A serine at the start of a helix, in the motif where carrier proteins typically hold their cofactor, marked the site on this target, a phosphopantetheine-binding protein from Streptomyces aureocirculatus. The starting point was an 86-residue minibinder. No experimental measurements were used; all structures and binding effects were computational predictions.

Target sequence: GAARAYVPPSTPQEQQLCDLVAQVLKVERVGMSDDFFDLGGDSLLATRLASRIGKTLGAGVPIRAVFEADDIAALARTVRNASSTRRPKLRRISRSAPTG

Starting binder sequence: MSEEEVIERIVEELSRIIEKRGLRQPEESYPPYSREDLYALLRRQMRSSRELTLYLRDKENNLVRIRVIIRPDGSFTITEERLEKQ

Folding the sequences together gives this model.
Amino acid sequence: GAARAYVPPSTPQEQQLCDLVAQVLKVERVGMSDDFFDLGGDSLLATRLASRIGKTLGAGVPIRAVFEADDIAALARTVRNASSTRRPKLRRISRSAPTG
Amino acid sequence: MSEEEVIERIVEELSRIIEKRGLRQPEESYPPYSREDLYALLRRQMRSSRELTLYLRDKENNLVRIRVIIRPDGSFTITEERLEKQ
């Protein structure tokens, strides 16, 4: 599509994400309105990005989240949500837990 | 033919190729692509391109690039290209 105006990251997490995307895509700068696939992303680079998001930002996002994000802002929202739900709680995952 | 129907047909054929050839994710620690993953990828790429790309590894650990070219009538071609032996 048409070139988009640069929208800078506004939080430290957004800045880290934009930096990771730029590193994976080997481009100079990534803004919040950029589209990973329009910038040259593919399924291989998406896998690499998801891995680095987990390592650097502590957020386990499924690869589908990268595929579904229309822009970096959408991905950042997913990363933030994954961080808030990622904290492991030691609880048994069971449909019929016997805690009656 | 709707976009969803085209994508479903492509996902079915990709799944068959992946299973029959024993193709796996490029990163060994990652689980195989689910059908939902493939659907999401194709749906996303189809918005901006009629040539879609998926990377996998074969049993000999070669990187394989699968390309899908979608025509306006909903027909498609899937090609497989081995890129490099590790």

That serine, target S43, lay near the hydrophobic L44, I63, F37 and F67, with the acidic D35, D38 and D70 to one side. The binder met this surface with a long loop, its second helix and its first two strands. Each variant was compared with its parent, the best design up to that point.

The first change was D37->I, in the binder's second helix, where the aspartate rested against target I63. Our calculations indicated that it strongly disfavored complex formation. No reliable pose emerged, and the parent was kept. Pairing two isoleucines might look reasonable, but a branched, nonpolar side chain may have suited this helical position poorly.

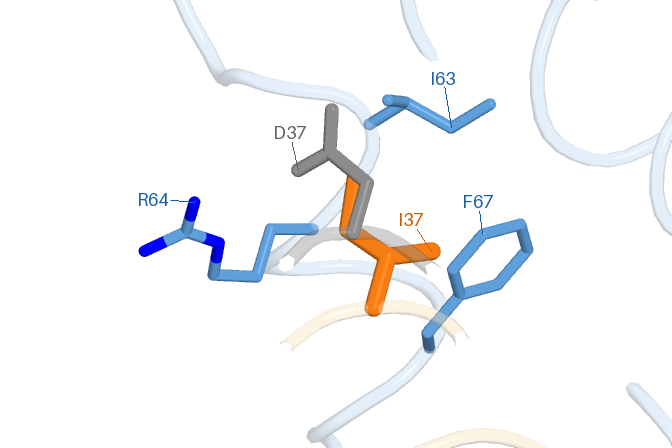
D37->I near target I63, R64 and F67, with the old side chain gray, the new one orange and target residues blue. Each close-up shows one of several predicted models, with close polar atoms joined by dashes; a bond that most other predictions lack is treated as absent in the text.

The next variant was E12->R + Y30->D + L52->A. Of these binder residues, only Y30, in the loop, had a steady contact, with target S51. Predicted binding strength seemed about level with the parent, and the changes were not retained. D30 merely grazed target T47, while R12 and A52 made no lasting contact. The tyrosine's packing was apparently dispensable in this combination.

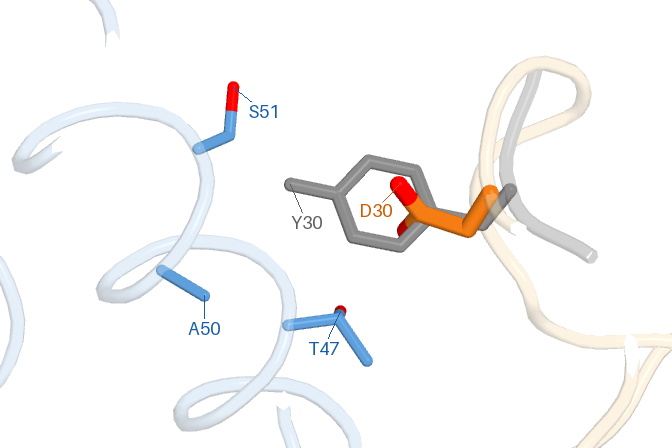
Y30->D beside target T47, A50 and S51.

R44->E reversed a charge in the second helix, where the arginine formed a salt bridge with target D35 and lay against target F37 and F67. The modelled interaction lost much of its strength, and the variant was discarded. It could not be placed on the target with confidence. Glutamate probably brought repulsion to an acidic patch while giving up the long side chain that covered the aromatic rings.

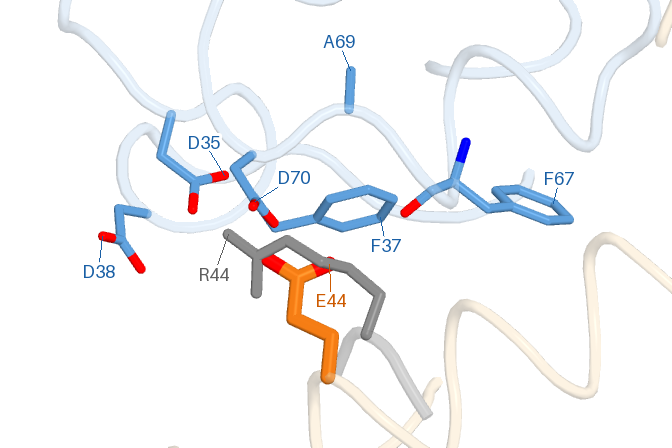
R44->E laid onto the parent's pose, among target D35, F37, D38, F67, A69 and D70.

The same change appeared in R44->E + L54->I + L63->Q. Binder L54, on the first strand, brushed target S43, and L63, on the second, packed against target L44. Carrying these changes, the binder was predicted to be severely impaired, and the parent stayed. Again there was no dependable pose. Since the charge reversal alone had done as much, little could be learned about either leucine.

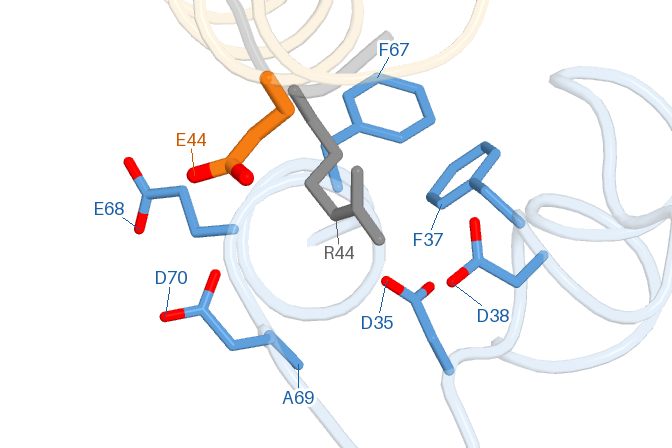
R44->E from this variant, laid onto the parent's pose near target D35, F37, F67 and D70.

E36->K + R44->Q + Q45->D altered the second helix. Besides the arginine, it replaced E36, which lightly touched target R64, and Q45, which skimmed target F37 and D42. With these changes, the binder likely ranked far below the parent, which was retained. Its placement was uncertain. Glutamine could not preserve the salt bridge, and both other changes put like charges near each other, so any of the three could have contributed.

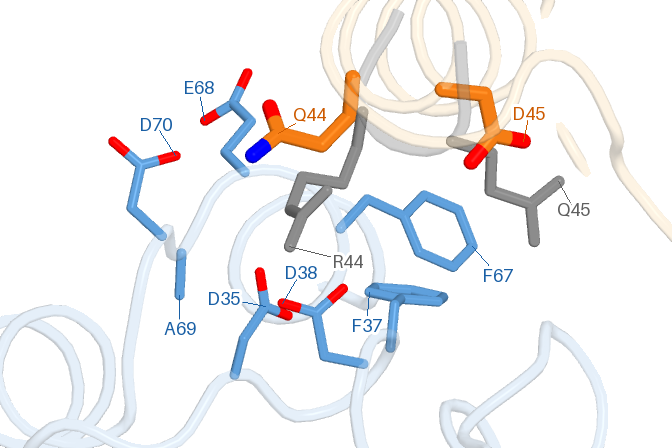
R44->Q and Q45->D laid onto the parent's pose near target D35, F37, D38 and F67.

T53->P changed a residue of the binder's first strand that had only slight contact with target S43. The calculations indicated that it favored complex formation, and this variant became the parent. The backbone at P53 now hydrogen bonded to target S43, presumably through its carbonyl, since proline has no amide hydrogen. Binder D37 gained a hydrogen bond to the backbone of target R64, while binder Y33 left target F67. Proline restricts backbone rotation and may have held the strand in a suitable shape.

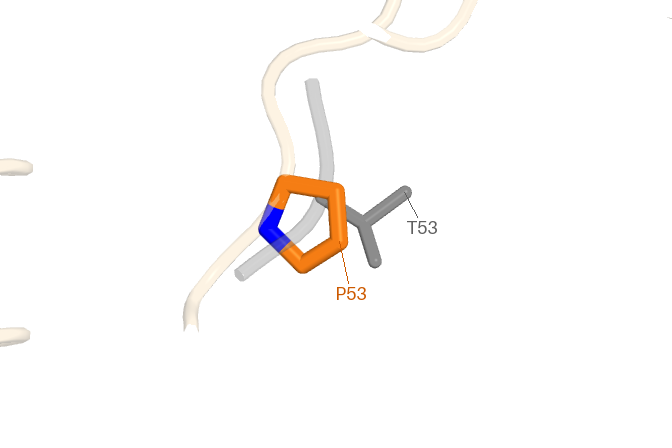
T53->P, with no target residue near enough to be drawn.

Next came E36->D + D37->G + L52->N. In the new parent, binder E36 packed and formed a salt bridge with target R64, D37 engaged target I63 and the R64 backbone, and L52 rested on target F37. Computed binding strength seemed far lower, and the variant was dropped. All three replacements only grazed the target, and binder R47 lost its salt bridge to target D70. Shorter or more polar side chains probably thinned the interface, and glycine may also have loosened the helix.

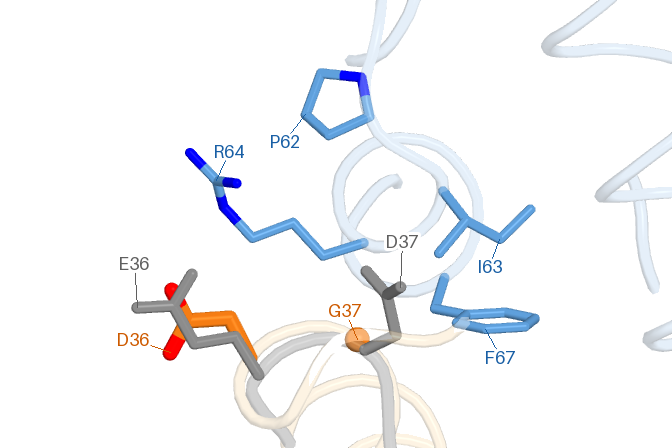
D37->G and E36->D opposite target P62, I63, R64 and F67.

P26->L + D37->Y + L41->F introduced larger side chains. Binder P26 had packed on target L44, D37 on target I63 and the R64 backbone, and L41 on target F67. The predicted interaction weakened greatly, so the parent stood. L26 reached target T47 as well as L44, Y37 spread over target I63, R64 and F67, and F41 kept its contact with F67. However, the hydrogen bond from position 37 disappeared, binder Y30 left target T47 and S51, and binder Y33 left I63. The added bulk may have displaced the neighboring loop.

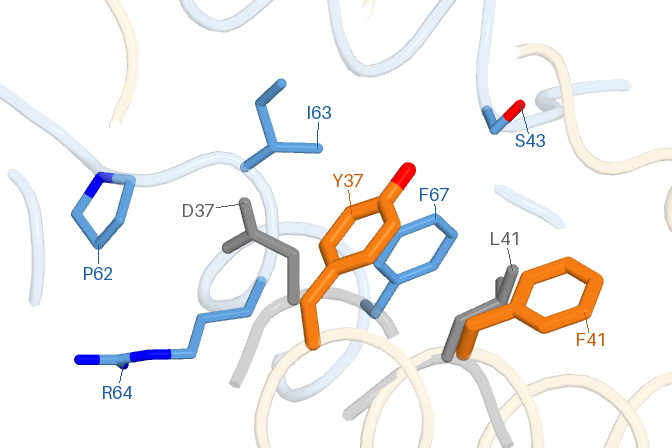
D37->Y and L41->F against target S43, P62, I63, R64 and F67.

R44->I changed the arginine alone. In this parent it formed salt bridges with target D35 and D70, packed on target F37 and F67, and hydrogen bonded to the backbone of F67 and A69. Carrying isoleucine, the binder was expected to be badly impaired, and the change was rejected. No convincing pose was found. Together with the glutamate and glutamine variants, this suggested that the site needed arginine's combination of reach, positive charge and hydrogen bond donors.

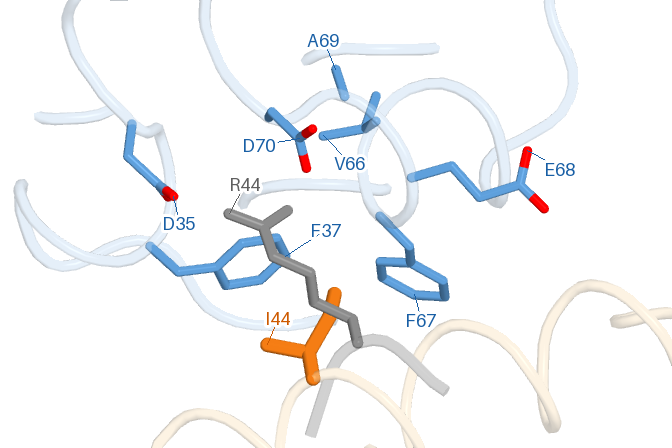
R44->I among target D35, F37, V66, F67, E68, A69 and D70.

E28->D + P31->E + S48->R involved two loop positions and one in the second helix, none in steady contact with the target. With these changes, the binder likely ranked above the parent, and all three were carried forward. Binder R48 formed a salt bridge with target D35, whereas D28 and E31 had no lasting partners. Binder E27 gained packing on the target's own R48, and binder Y30 left target T47 and S51. Extra positive charge at the acidic patch was a plausible explanation, although no variant isolated it.

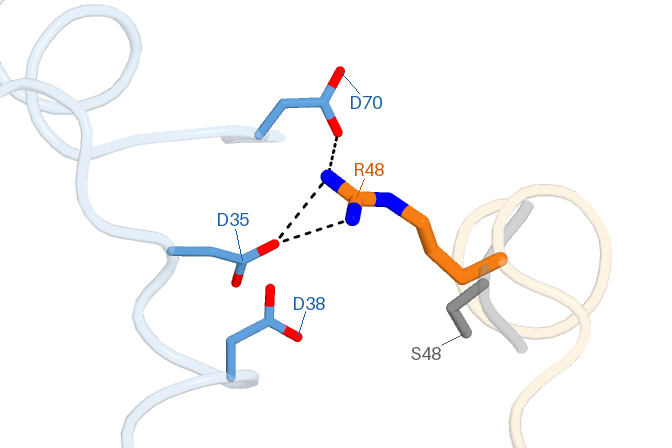
S48->R beside target D35, D38 and D70.

In L41->D + R47->F + L54->K, the replaced binder residues had packed on target F67, paired with target D70 and brushed target S43, respectively. Our calculations indicated that the combination strongly disfavored complex formation, and it was set aside. The model gave no trustworthy pose. Burying a carboxylate against an aromatic ring would be costly, as would removing a salt bridge, but these effects could not be separated.

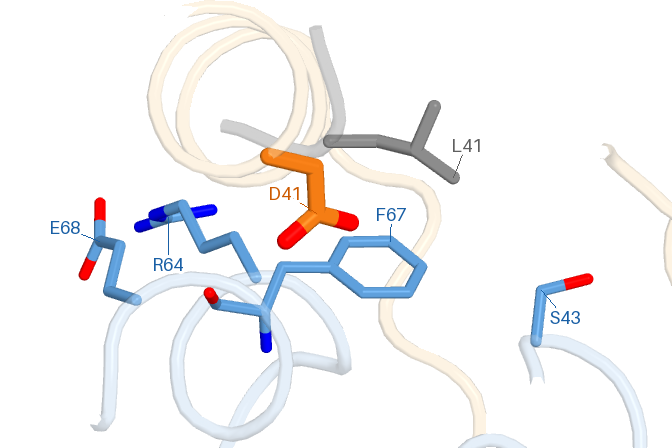
L41->D laid onto the parent's pose near target S43, R64, F67 and E68.

P32->V + L54->V + K59->E changed two loop residues without steady contacts and the strand leucine that brushed target S43. Predicted binding strength seemed higher, and this variant became the parent. V54 still only brushed S43, and V32 and E59 made no firm contact. Elsewhere, binder Y33 regained target F67, and binder L41 regained target F37 and S43. Binder D37 lost its hydrogen bond to target R64, binder R50 its salt bridge to target D38, and binder L52 its packing on F37. The benefit was probably indirect, perhaps a reseating over the aromatic residues, and could not be assigned to one change.

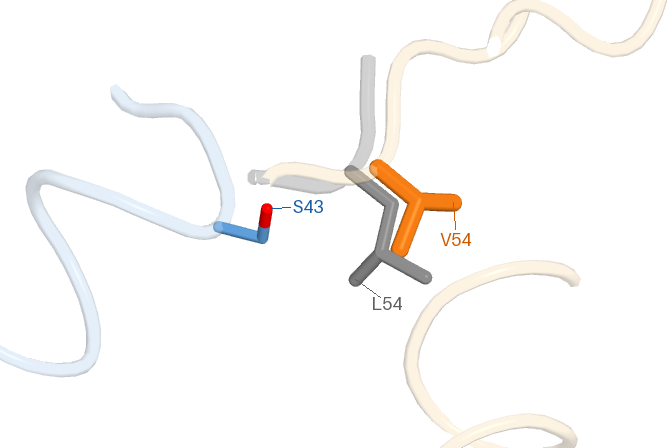
L54->V near target S43, with the old binder laid onto the new pose.

Q45->H replaced a second-helix residue that had no steady target contact in this parent. The modelled interaction lost strength, and glutamine was kept. H45 packed on target F37, so the new contact did not explain the result. A rigid ring may have fitted less comfortably there than a flexible amide.

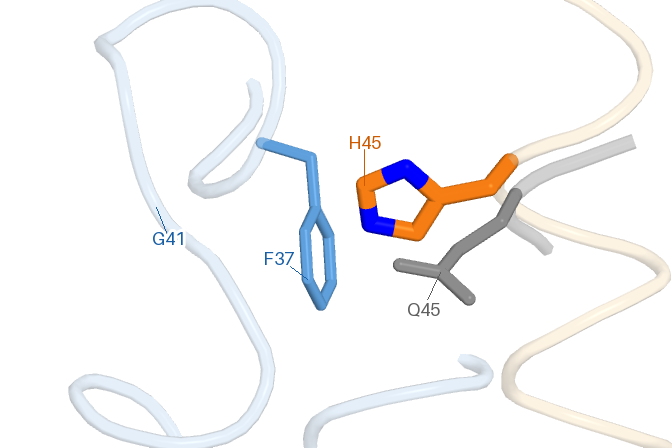
Q45->H beside target F37 and G41.

R35->D + Q45->H + L56->V combined that change with others in the second helix and first strand, all at positions lacking steady contacts. Carrying them, the binder was predicted to be impaired, and the parent remained. H45 again met target F37, binder D35 and V56 stayed unengaged, and binder A40 lost its packing on target R64. The histidine could have accounted for the decline, given its effect alone.

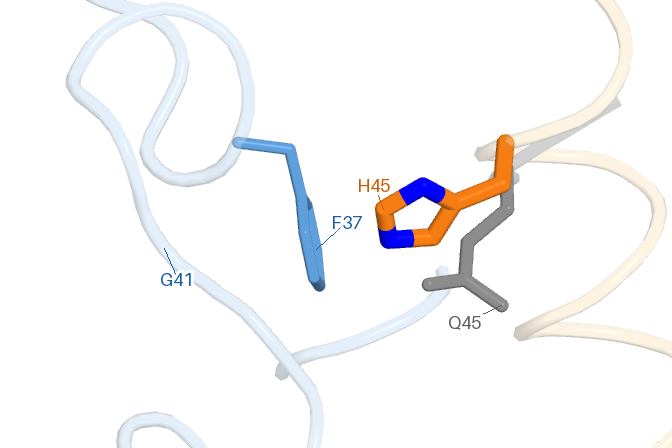
Q45->H from this variant, next to target F37 and G41.

R35->D was then made alone, at a binder position with no steady hold on the target. With it, the binder likely ranked far below the parent, and the arginine was retained. The aspartate found no partner either, but the interface shifted. Binder Y33 left target T47 and F67, and binder L41 left target F37. Meanwhile binder D37, L52 and P53 recovered contacts with target R64, F37 and S43, respectively. The charge reversal may have disturbed the start of the helix, though the contacts did not explain why the preceding combination had suffered less.

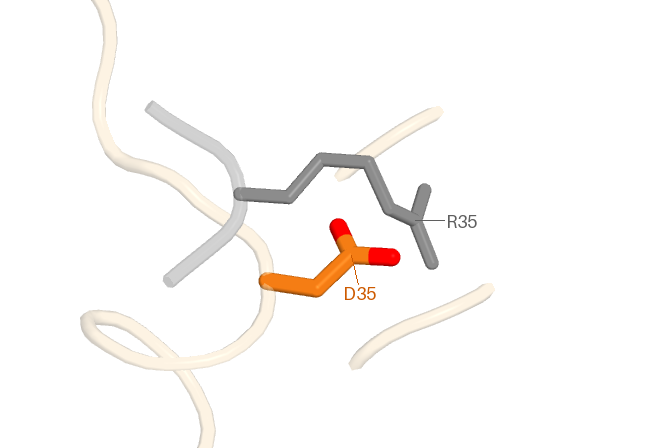
R35->D, with no target residue within drawing range.

R16->K exchanged basic residues in the binder's first helix, where the arginine had no steady target contact. The calculations indicated that it was roughly neutral toward complex formation, and the parent was left unchanged. Lysine made no contact either, as might be expected for a conservative change away from the interface.

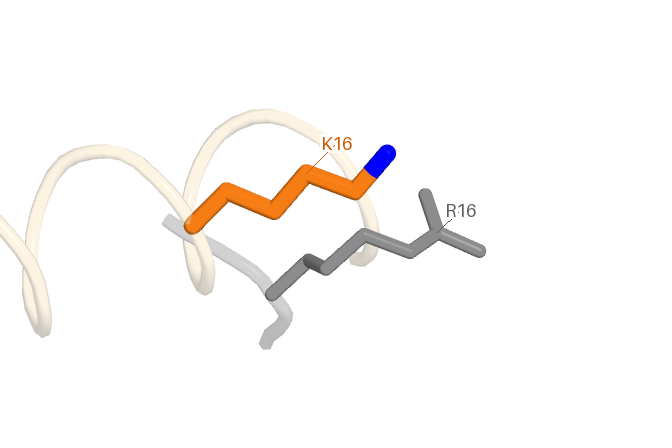
R16->K, with no target residue close enough to show.

R35->D + R43->K + Q45->H changed second-helix residues that all lacked lasting target contacts. Computed binding strength seemed lower than for the parent, and the variant was not adopted. H45 packed on target F37, binder D35 and K43 found no partners, and binder A40 again left target R64. As before, R35->D appeared less damaging alongside the histidine than alone, suggesting that the effects did not simply add.

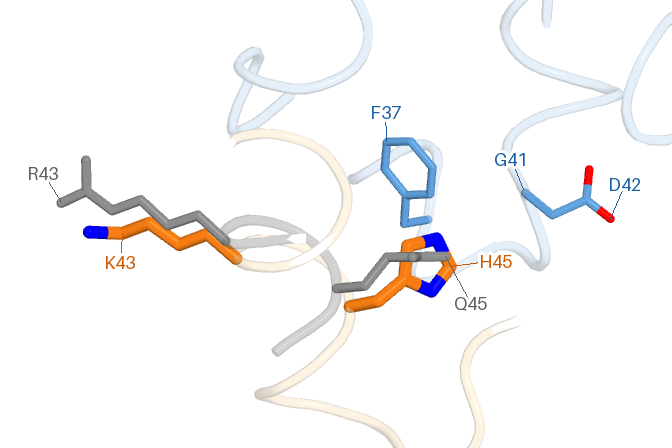
Q45->H and R43->K near target F37, G41 and D42.

The best design overall carried E28->D + P31->E + P32->V + S48->R + T53->P + L54->V + K59->E. It was predicted to bind far better than the starting design, with a confidently modelled interface.

Final binder sequence: MSEEEVIERIVEELSRIIEKRGLRQPEDSYEVYSREDLYALLRRQMRRSRELPVYLRDEENNLVRIRVIIRPDGSFTITEERLEKQ

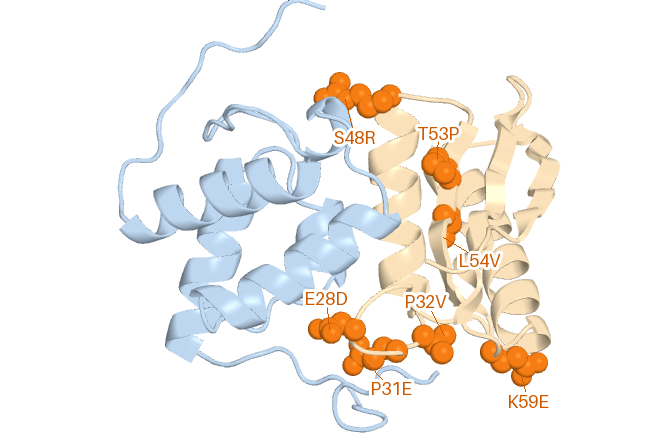
The final complex, with the target pale blue, the binder pale orange and side chains differing from the start as orange spheres.

Taken together, the predictions favored a binder that brought arginines to the target's acidic patch. Binder R44 had the clearest support, pairing with target D35, packing on F37 and hydrogen bonding to the A69 backbone. Beside it, binder R47 paired with target D70, and binder R48 with target D35 and D38.

On the hydrophobic surface, the favored design placed a small A40 against target R64, F67 and E68, and a medium-sized L41 against target F37, S43 and F67. Binder Y33 covered target T47, I63 and F67, with D37 also on I63. Binder P26, Y55 and L63 surrounded target L44, and the Y55 backbone hydrogen bonded to target S43. At the basic edge, binder E27 paired with target R48, while binder D28, unengaged when introduced, now reached target S51 and K55. Proline was favored at binder position 53, although its hydrogen bond did not persist.

The predictions argued against replacing binder R44 or D37, against aspartate at binder position 35 and against histidine at 45. Less directly, they discouraged charge or extra bulk at position 41. They favored matched charges around a snug hydrophobic center, and an added contact was worth little unless the rest of that arrangement held.